Reading a nanobody interface on a TnpB family protein, step by step

The starting design is a nanobody of 123 residues, set against an RNA-guided endonuclease of the InsQ/TnpB family from Mitsuokella, or possibly one domain of it. All structures and binding outcomes here come from a model's predictions, and none has been measured.

Target: MFKQARIIPHGGKIDLELVYELPKVEEKGDNGKYAAIDIGVDNLAALAWNTGEQPVLLKGTPLKSVNQYYNKQMAKRRSICELMNGRHSSKRIARLTAKRNRKDEDYLHKASRKVIDLCAEQDVSVLVVGKNKGWKQEAKLGRRVNQSFVQLPFARFIQMLQYKAEAIGMKVVLTEESYTSGTSFLDGEAPTKDHYDKSRRIHRGLFQANDGRKINADVNGAYQIMRKVFPNVNADGIEGVALRPVVVALSMSARRSFGCA

Starting nanobody: QVQLQESGGGLVQAGSSLRLACAATGSIEKLFMVGWYRQAPGKQRGMVAIIYSSGYLDYADSVKGRFTISRDNAKNTVYLQMNSLKPEDTATYYCHAAELTGGEIIIGGLNYWGQGTQVTVSS

This is the structural model for those sequences.
Amino acid sequence: MFKQARIIPHGGKIDLELVYELPKVEEKGDNGKYAAIDIGVDNLAALAWNTGEQPVLLKGTPLKSVNQYYNKQMAKRRSICELMNGRHSSKRIARLTAKRNRKDEDYLHKASRKVIDLCAEQDVSVLVVGKNKGWKQEAKLGRRVNQSFVQLPFARFIQMLQYKAEAIGMKVVLTEESYTSGTSFLDGEAPTKDHYDKSRRIHRGLFQANDGRKINADVNGAYQIMRKVFPNVNADGIEGVALRPVVVALSMSARRSFGCA
Amino acid sequence: QVQLQESGGGLVQAGSSLRLACAATGSIEKLFMVGWYRQAPGKQRGMVAIIYSSGYLDYADSVKGRFTISRDNAKNTVYLQMNSLKPEDTATYYCHAAELTGGEIIIGGLNYWGQGTQVTVSS
Repeated sequence: MFKQARIIPHGGKIDLELVYELPKVEEKGDNGKYAAIDIGVDNLAALAWNTGEQPVLLKGTPLKSVNQYYNKQMAKRRSICELMNGRHSSKRIARLTAKRNRKDEDYLHKASRKVIDLCAEQDVSVLVVGKNKGWKQEAKLGRRVNQSFVQLPFARFIQMLQYKAEAIGMKVVLTEESYTSGTSFLDGEAPTKDHYDKSRRIHRGLFQANDGRKINADVNGAYQIMRKVFPNVNADGIEGVALRPVVVALSMSARRSFGCA
Repeated sequence: QVQLQESGGGLVQAGSSLRLACAATGSIEKLFMVGWYRQAPGKQRGMVAIIYSSGYLDYADSVKGRFTISRDNAKNTVYLQMNSLKPEDTATYYCHAAELTGGEIIIGGLNYWGQGTQVTVSS
């Protein structure tokens, strides 16, 4: 579609540039195939589908380890500063911080690409992302939890999901997570106050349905996040796969730049 | 506002090489990402290779080991070296760049696309 022509003077001659407006990547539209993500520390992404595929638990432990190491080094460096002077420690602190930020960024690129690729393979049209408003507030918990939770860049991960999905025409919907952790997908409960009962979280990581079936709690949360946007999604025909998530662990290795010109 | 112009496409035999270039009208160092997507008739547009401002490189599994993305900041150009081309690589190749806003969502005019260059690989 022709939009304009530009006349460009260049070294005593005239270049003609034709500019065409190409359509932006159009949204795929709602084809009834959805994904939802529950974002967390141990499972960076718990992915649920309404397509009949097994849920995915994408591990966050490599990211957690990088940030725990960084917190330990920062505590050590601050102690040294108090005994000597701050000038050398400031430069070392800046280098340590830059290295941690690069490792976090690289891992989040791998993780977000994996999520988008899995969605594309299943022809997913909408990805629902739960925005956990409590993810910084867990900093009040024990010292180990504070070190891992406070430093995880979940907002950055969401940004990566958004632009990678947009580039292939997949829509991302952010939603609040109220009542998703204490309502049962398998029992068909709406994620509302009326059904909220956290006593069914029986072990770290498990949620027990009324008939005694045990589902990964993050997977249950992801399904209930999907229902925040698509309330007609239910367990019919997918109960068996919902109980059997696939664990995905990505390496911290970053791809090297080759042959920079 | 960034303008992108692709070059280097063409018709080649399987096993051949091509080098695509994407020239930008602004500093590519300031862009969050620059890279290549491709789309064959009847297929969804897919990522091929991306270079991020952090230096991180991302490749589609189908091109790993055959394609190499690189950047020349002095020429404001991103290259895609495509080796061992297969008929399956036949597509329109689009240069893509993005800037970040201060917002949570990248929408609209912060994403830039070239007009595309055709690569056709015959058997």

Residues are numbered sequentially along each chain, not by an antibody scheme. The nanobody lies across two helical stretches of the target. From its CDR2 loop, Tyr52 and Tyr56 rest against target His109, and Asp58 forms a salt bridge with target Arg113, while Leu57 meets the target's tail at Arg256 and Ser257. Phe32 in CDR1 touches Arg156 and Tyr163 of the second helical stretch. The framework also takes part: its Tyr37 and Trp113 cover target Ala167, Arg45 and Trp113 meet Val25, Met47 lies against Arg113, and Gln44 hydrogen-bonds to the backbone of Ile168.

Step 1. Y56P in CDR2 and E104D in CDR3 make the design far less likely to bind, by the model. The binder's Tyr56 spans target Asp106, His109 and Lys110, whereas Glu104 only grazes Gln159. The variant cannot be placed reliably, so its contacts are unknown. Proline removes a broad ring and constrains the backbone, making it the likelier cause.

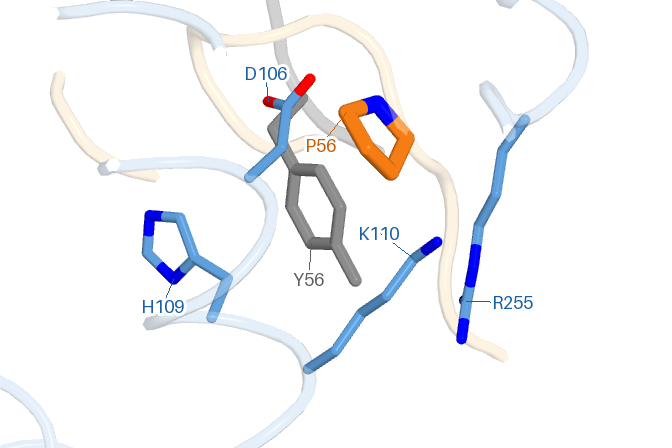
Y56P near target Asp106, His109 and Lys110, with the old side chain gray, the new one orange and the target's residues blue. Here and below, any dashes link polar atoms that lie close in one sampled model; the text goes by what most predictions agree on, which may be fewer bonds.

Step 2. With F32I in CDR1 and Y52N in CDR2, the modelled interaction gets much weaker. The binder gives up the ring that touches target Arg156 and Tyr163, along with the one beside His109, and no dependable complex emerges. Smaller side chains probably cover these residues less well, though either mutation could be responsible.

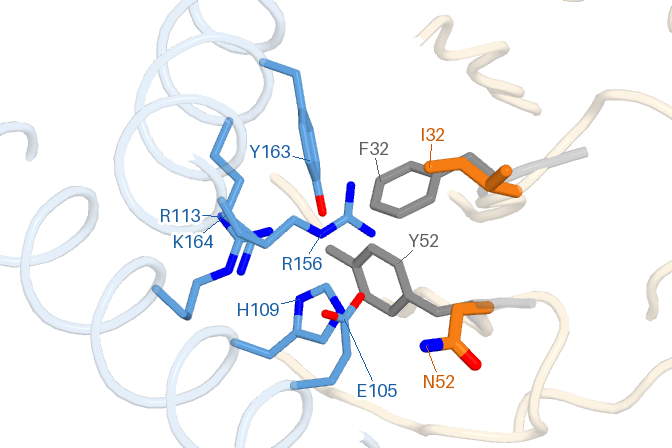
Y52N and F32I laid onto the earlier pose, near target His109, Arg156 and Tyr163.

Step 3. F32Y in CDR1 and D58E in CDR2 strengthen the modelled interaction, and this becomes the best design so far. The binder's Tyr32 keeps a ring against target Tyr163 and adds hydrogen bonds to Glu105 and His109. Glu58, a methylene longer than aspartate, keeps the salt bridge to target Arg113 and also reaches Lys164. In CDR3, Ile105 and Ile107 now settle against target Tyr163. Both mutations extend an existing chemistry, which plausibly helps, but their shares cannot be separated.

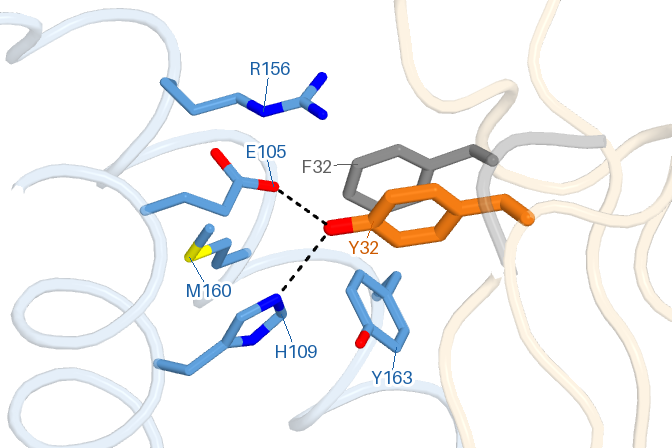
F32Y among target Glu105, His109, Arg156 and Tyr163.

Step 4. Y52W and Y56I, both in CDR2, leave the nanobody much less likely to bind, by the model. Trp52 still touches target His109 and meets Lys164, but lacks the hydrogen bond that Tyr52 now makes to Tyr163. Ile56 stays against Asp106 and His109. The binder shifts, and its Tyr32 loses the hydrogen bonds to target Glu105 and His109. Being near the same residues may not suffice when the side-chain shapes differ.

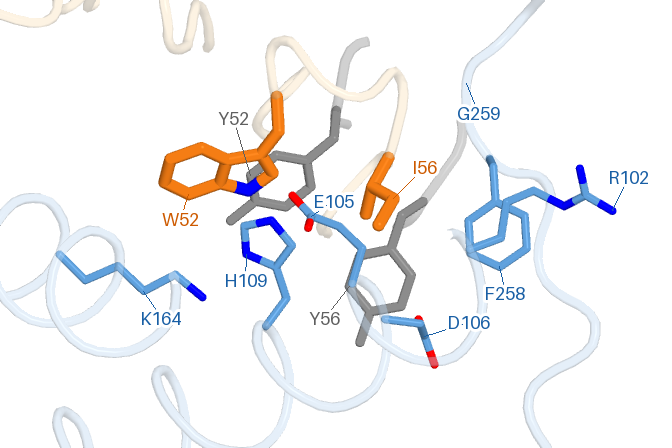
Y56I and Y52W beside target Glu105, Asp106, His109 and Lys164.

Step 5. The modelled interaction weakens sharply under Y52L in CDR2 and G108I in CDR3. Leucine cannot supply the hydroxyl that the binder's Tyr52 offers target Tyr163. Gly108 bonds through its backbone to target Glu166, an approach that a branched side chain might obstruct. Both explanations are tentative, because the model finds no convincing placement.

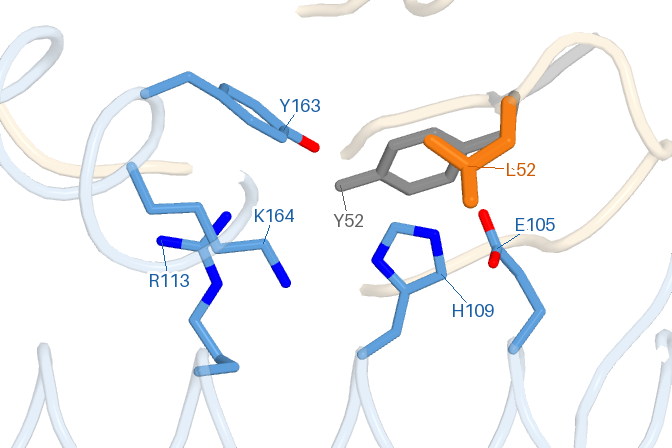
Y52L laid onto the earlier pose, near target His109, Tyr163 and Lys164.

Step 6. G55F in CDR2 and Y112V in CDR3 give a design far less likely to bind, by the model. The binder's Gly55 shares a backbone hydrogen bond with target Ser257, while Tyr112 has no lasting contact. The variant's position is too uncertain to read. Phenylalanine may crowd the target's tail or strain the loop, although Tyr112 could also matter by supporting CDR3.

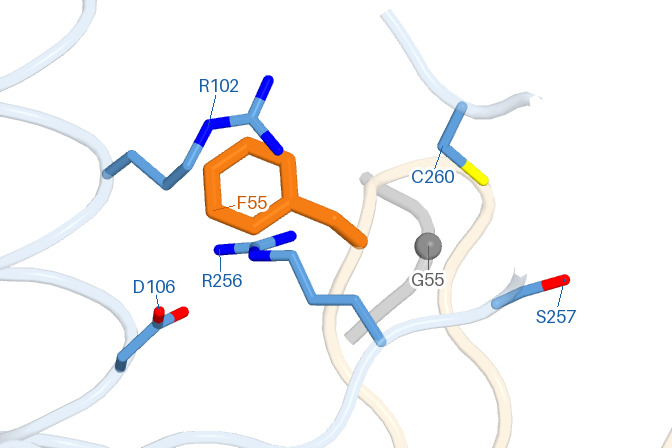
G55F laid onto the earlier pose, near target Arg256, Ser257 and Cys260.

Step 7. After L57Q and E58D in CDR2, the modelled interaction is much weaker. The binder's Leu57 lies along target Arg255 to Ser257, with a backbone bond to Arg255, but Gln57 makes no stable contact. Asp58 holds target Arg113 and no longer reaches Lys164. The nanobody moves, and the backbone bonds from its Ser54 and Gly55 to the tail disappear. A looser tail and a shorter acid may both contribute.

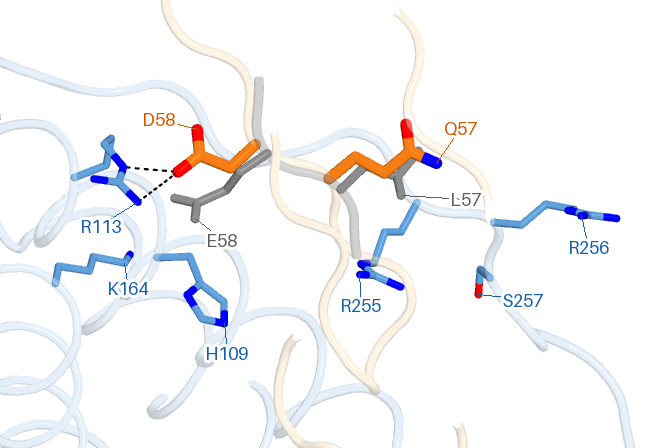
E58D and L57Q near target Arg113, Lys164 and Arg255 to Ser257.

Step 8. E58Q in CDR2 and I107Q in CDR3 make binding much less likely, by the model. Glutamine matches the length of the binder's Glu58 but lacks the charge that pairs with target Arg113 and Lys164. At 107 it puts a polar group where isoleucine leans on target Gln162 and Tyr163. No reliable arrangement is found, and either loss could be the reason.

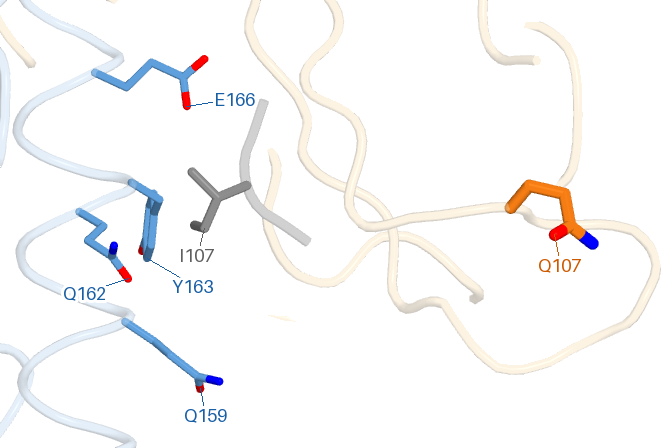
I107Q laid onto the earlier pose, near target Gln162, Tyr163 and Glu166.

Step 9. Y52L and G55V in CDR2 greatly weaken the modelled interaction. The binder loses its ring beside target His109 and gains a branched residue next to Ser257, and the model cannot settle on a complex. Leu52 has now fared poorly with different partners, which casts suspicion on it without clearing Val55.

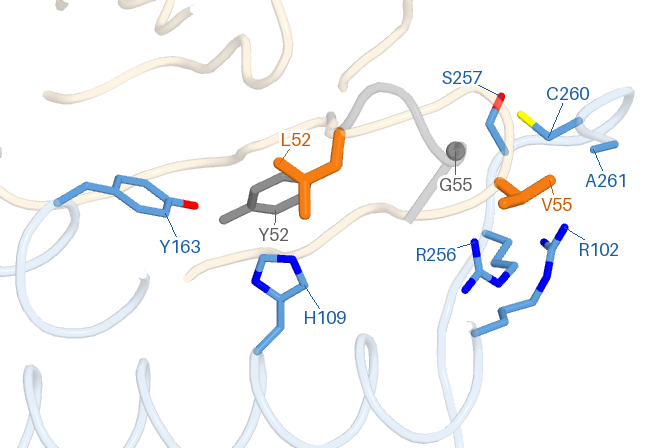
Y52L and G55V laid onto the earlier pose, near target His109, Tyr163 and Ser257.

Step 10. Carrying Y52H in CDR2 and L100T in CDR3, the design is far less likely to bind, by the model. His52 keeps a ring against target His109 but loses the hydrogen bond to Tyr163. Thr100 rests against Tyr163 and bonds to it through the backbone, whereas Leu100 only brushes Arg156. The pose moves, breaking the bonds from binder Tyr32 to His109 and from Gly55 to Ser257. A ring alone may not replace tyrosine's length and hydroxyl.

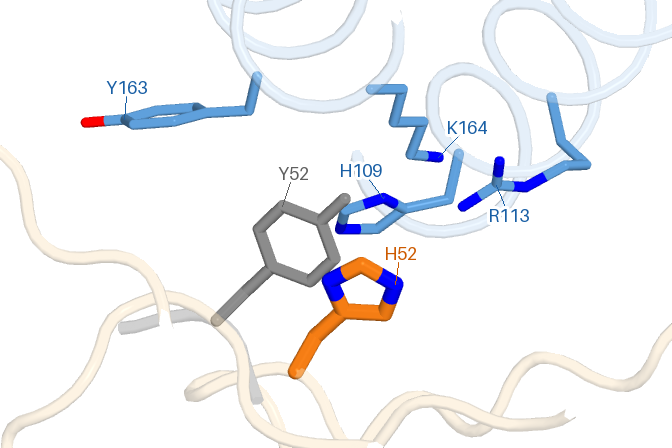
Y52H near target His109, Arg113, Tyr163 and Lys164.

Step 11. I50F and S54V in CDR2 produce a far weaker modelled interaction. The binder's Ile50 is only marginally in touch with target Arg113, and Ser54 has a backbone bond to Arg256. With no trustworthy structure for the variant, the cause stays open. Phenylalanine could crowd its neighbours, and valine removes a hydroxyl near the acidic target residues Glu105 and Asp106.

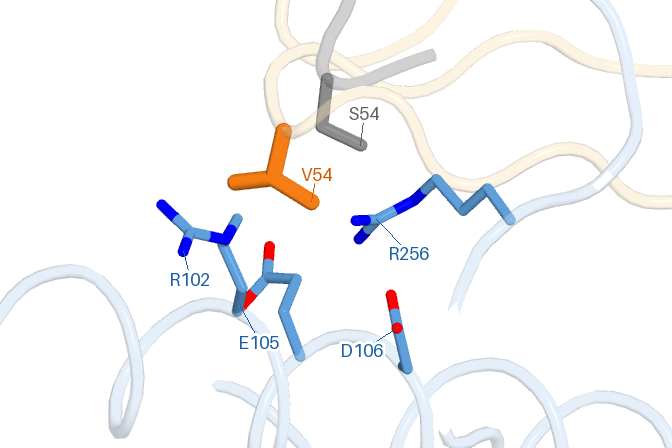
S54V near target Glu105, Asp106 and Arg256.

Step 12. With G55D in CDR2 and L100W in CDR3, binding becomes much less likely, by the model. Trp100 spreads over target Arg156, Gln159 and Tyr163, far more than leucine does. Asp55, however, loses glycine's bond to Ser257, and as the binder shifts, its Ser54 releases Arg256. Every replacement of Gly55 has accompanied a large decline, suggesting that this turn needs glycine's small size or flexibility.

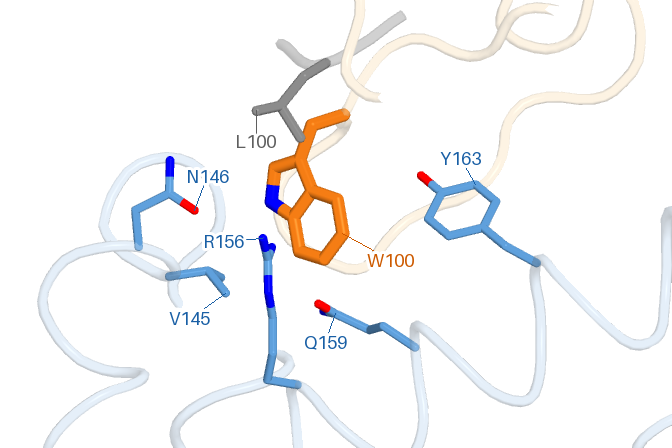
L100W beside target Arg156, Gln159 and Tyr163.

Step 13. S54T in CDR2 and N111H in CDR3 make the nanobody more likely to bind, by the model, and join Tyr32 and Glu58 in the best design so far. Thr54 touches target Glu105 and hydrogen-bonds to it, using a hydroxyl that the similarly shaped valine lacks. Where Asn111 only skims target Glu166, His111 bonds to it and lies against Tyr163 and Ala167. The pose shifts, and binder Tyr56 gains a hydrogen bond to Asp106. Tyr32 loses its bonds to Glu105 and His109, and Gln44 its bond to Ile168, so these appear replaceable. The gain belongs to the two mutations together.

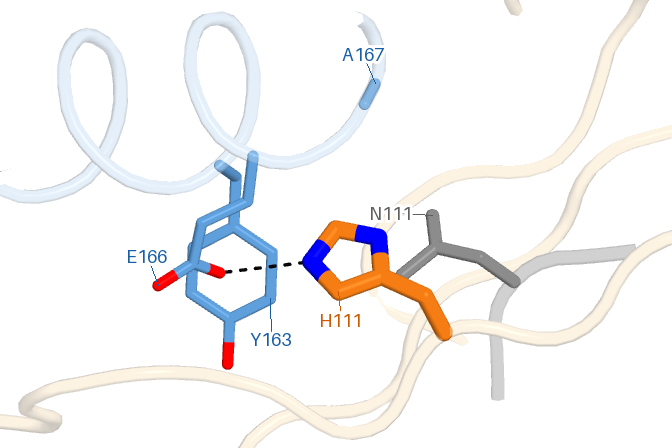
N111H beside target Tyr163, Glu166 and Ala167.

Step 14. Y32R in CDR1 and Y56P in CDR2 weaken the modelled interaction severely. The binder's Tyr32 now lies against target Gln159 and Tyr163, while Tyr56 links the helix around Asp106 to the tail at Ser257 and Phe258. Without these rings, the model offers no credible fit. Proline at 56 is again suspect, but a flexible, charged arginine may also suit Tyr163 poorly.

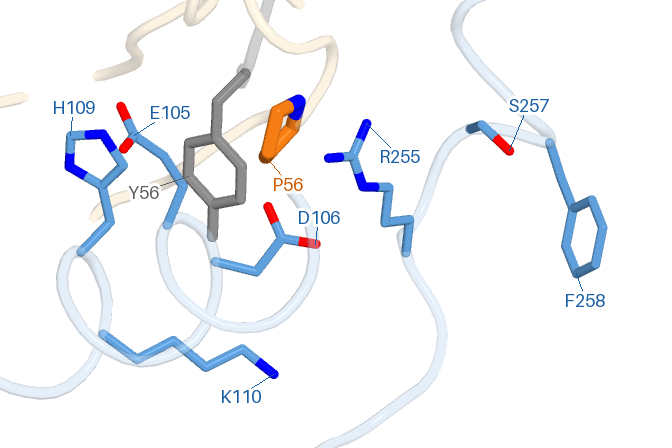
Y56P near target Asp106, His109, Ser257 and Phe258.

Step 15. By the model, I50V in CDR2 and G109D in CDR3 leave the design much less likely to bind. Val50 loses isoleucine's faint contact with target Arg113. The binder's Gly109 has a backbone bond to target Glu166, whereas Asp109 bonds to Tyr163 and brings a negative charge close to Glu166. Repulsion may help drive the shift that follows, in which binder Thr54 loses Glu105, even as CDR2 forms backbone bonds to the tail.

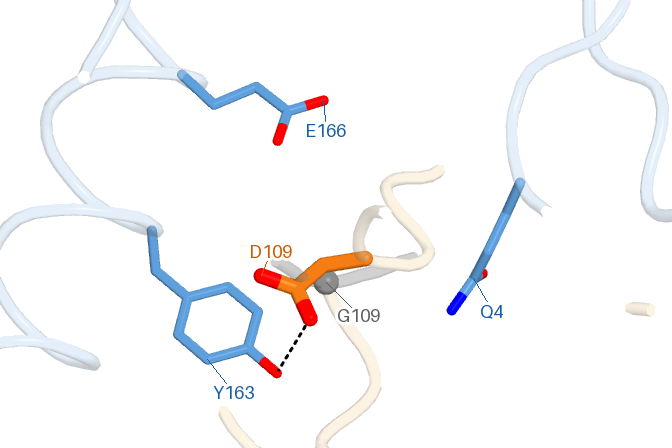
G109D near target Tyr163 and Glu166, with the old binder laid onto the new pose.

Step 16. The modelled interaction gets weaker with Y56F in CDR2 and L100S in CDR3. Phe56 stays against target Asp106 and His109, but loses the hydrogen bond to Asp106 and the contacts with Glu105, Ser257 and Phe258 as the pose moves. Ser100 hardly reaches target Gln159 and Tyr163, which Leu100 now covers. The decline is milder than with proline or isoleucine at 56, perhaps because the ring survives, though the partner mutations differ.

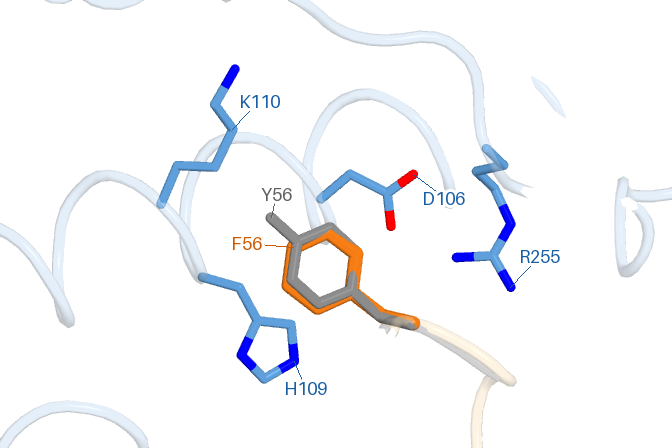
Y56F near target Asp106, His109 and Lys110, with the old binder laid onto the new pose.

The best design overall is the one from step 13, carrying F32Y, S54T, D58E and N111H. By the model, it is far more likely to bind than the starting design, and its interface is predicted with confidence.

Final nanobody: QVQLQESGGGLVQAGSSLRLACAATGSIEKLYMVGWYRQAPGKQRGMVAIIYSTGYLEYADSVKGRFTISRDNAKNTVYLQMNSLKPEDTATYYCHAAELTGGEIIIGGLHYWGQGTQVTVSS

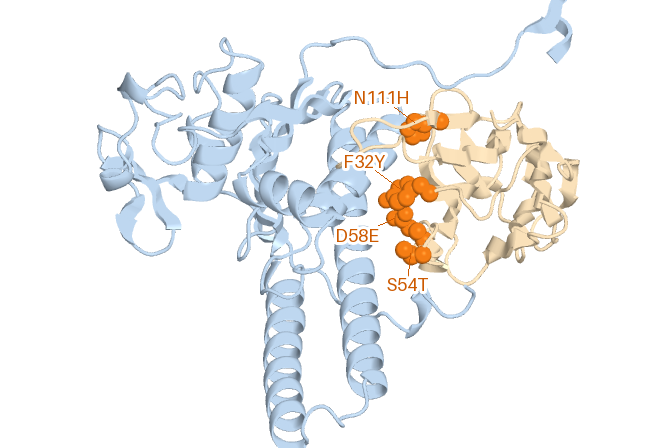
The final complex, with the target pale blue, the binder pale orange and the side chains that differ from the start as orange spheres.

The predictions favor a binder that engages both helical stretches while staying in touch with the tail. Because mutations always come in pairs, each preference is an inference. Around target Glu105, Asp106 and His109, they favor tyrosines at binder positions 52 and 56 and a small hydroxyl-bearing threonine at 54. Target Arg113 and Lys164 suit an acid long enough to reach both, as binder Glu58 does.

Target Tyr163 is best surrounded by rings and nonpolar side chains, here the binder's Tyr32, Met33, Ala98, Leu100 and His111, with His111 also bonding to Glu166. Beside the tail, the predictions favor keeping Gly55 and Leu57, and the framework's Tyr37 and Trp113 continue to cover target Ala167. They argue against replacing either CDR2 tyrosine, losing the ring at 32, shortening or neutralizing the acid at 58, adding side chains at glycines 55 and 108, and placing a negative charge next to target Glu166.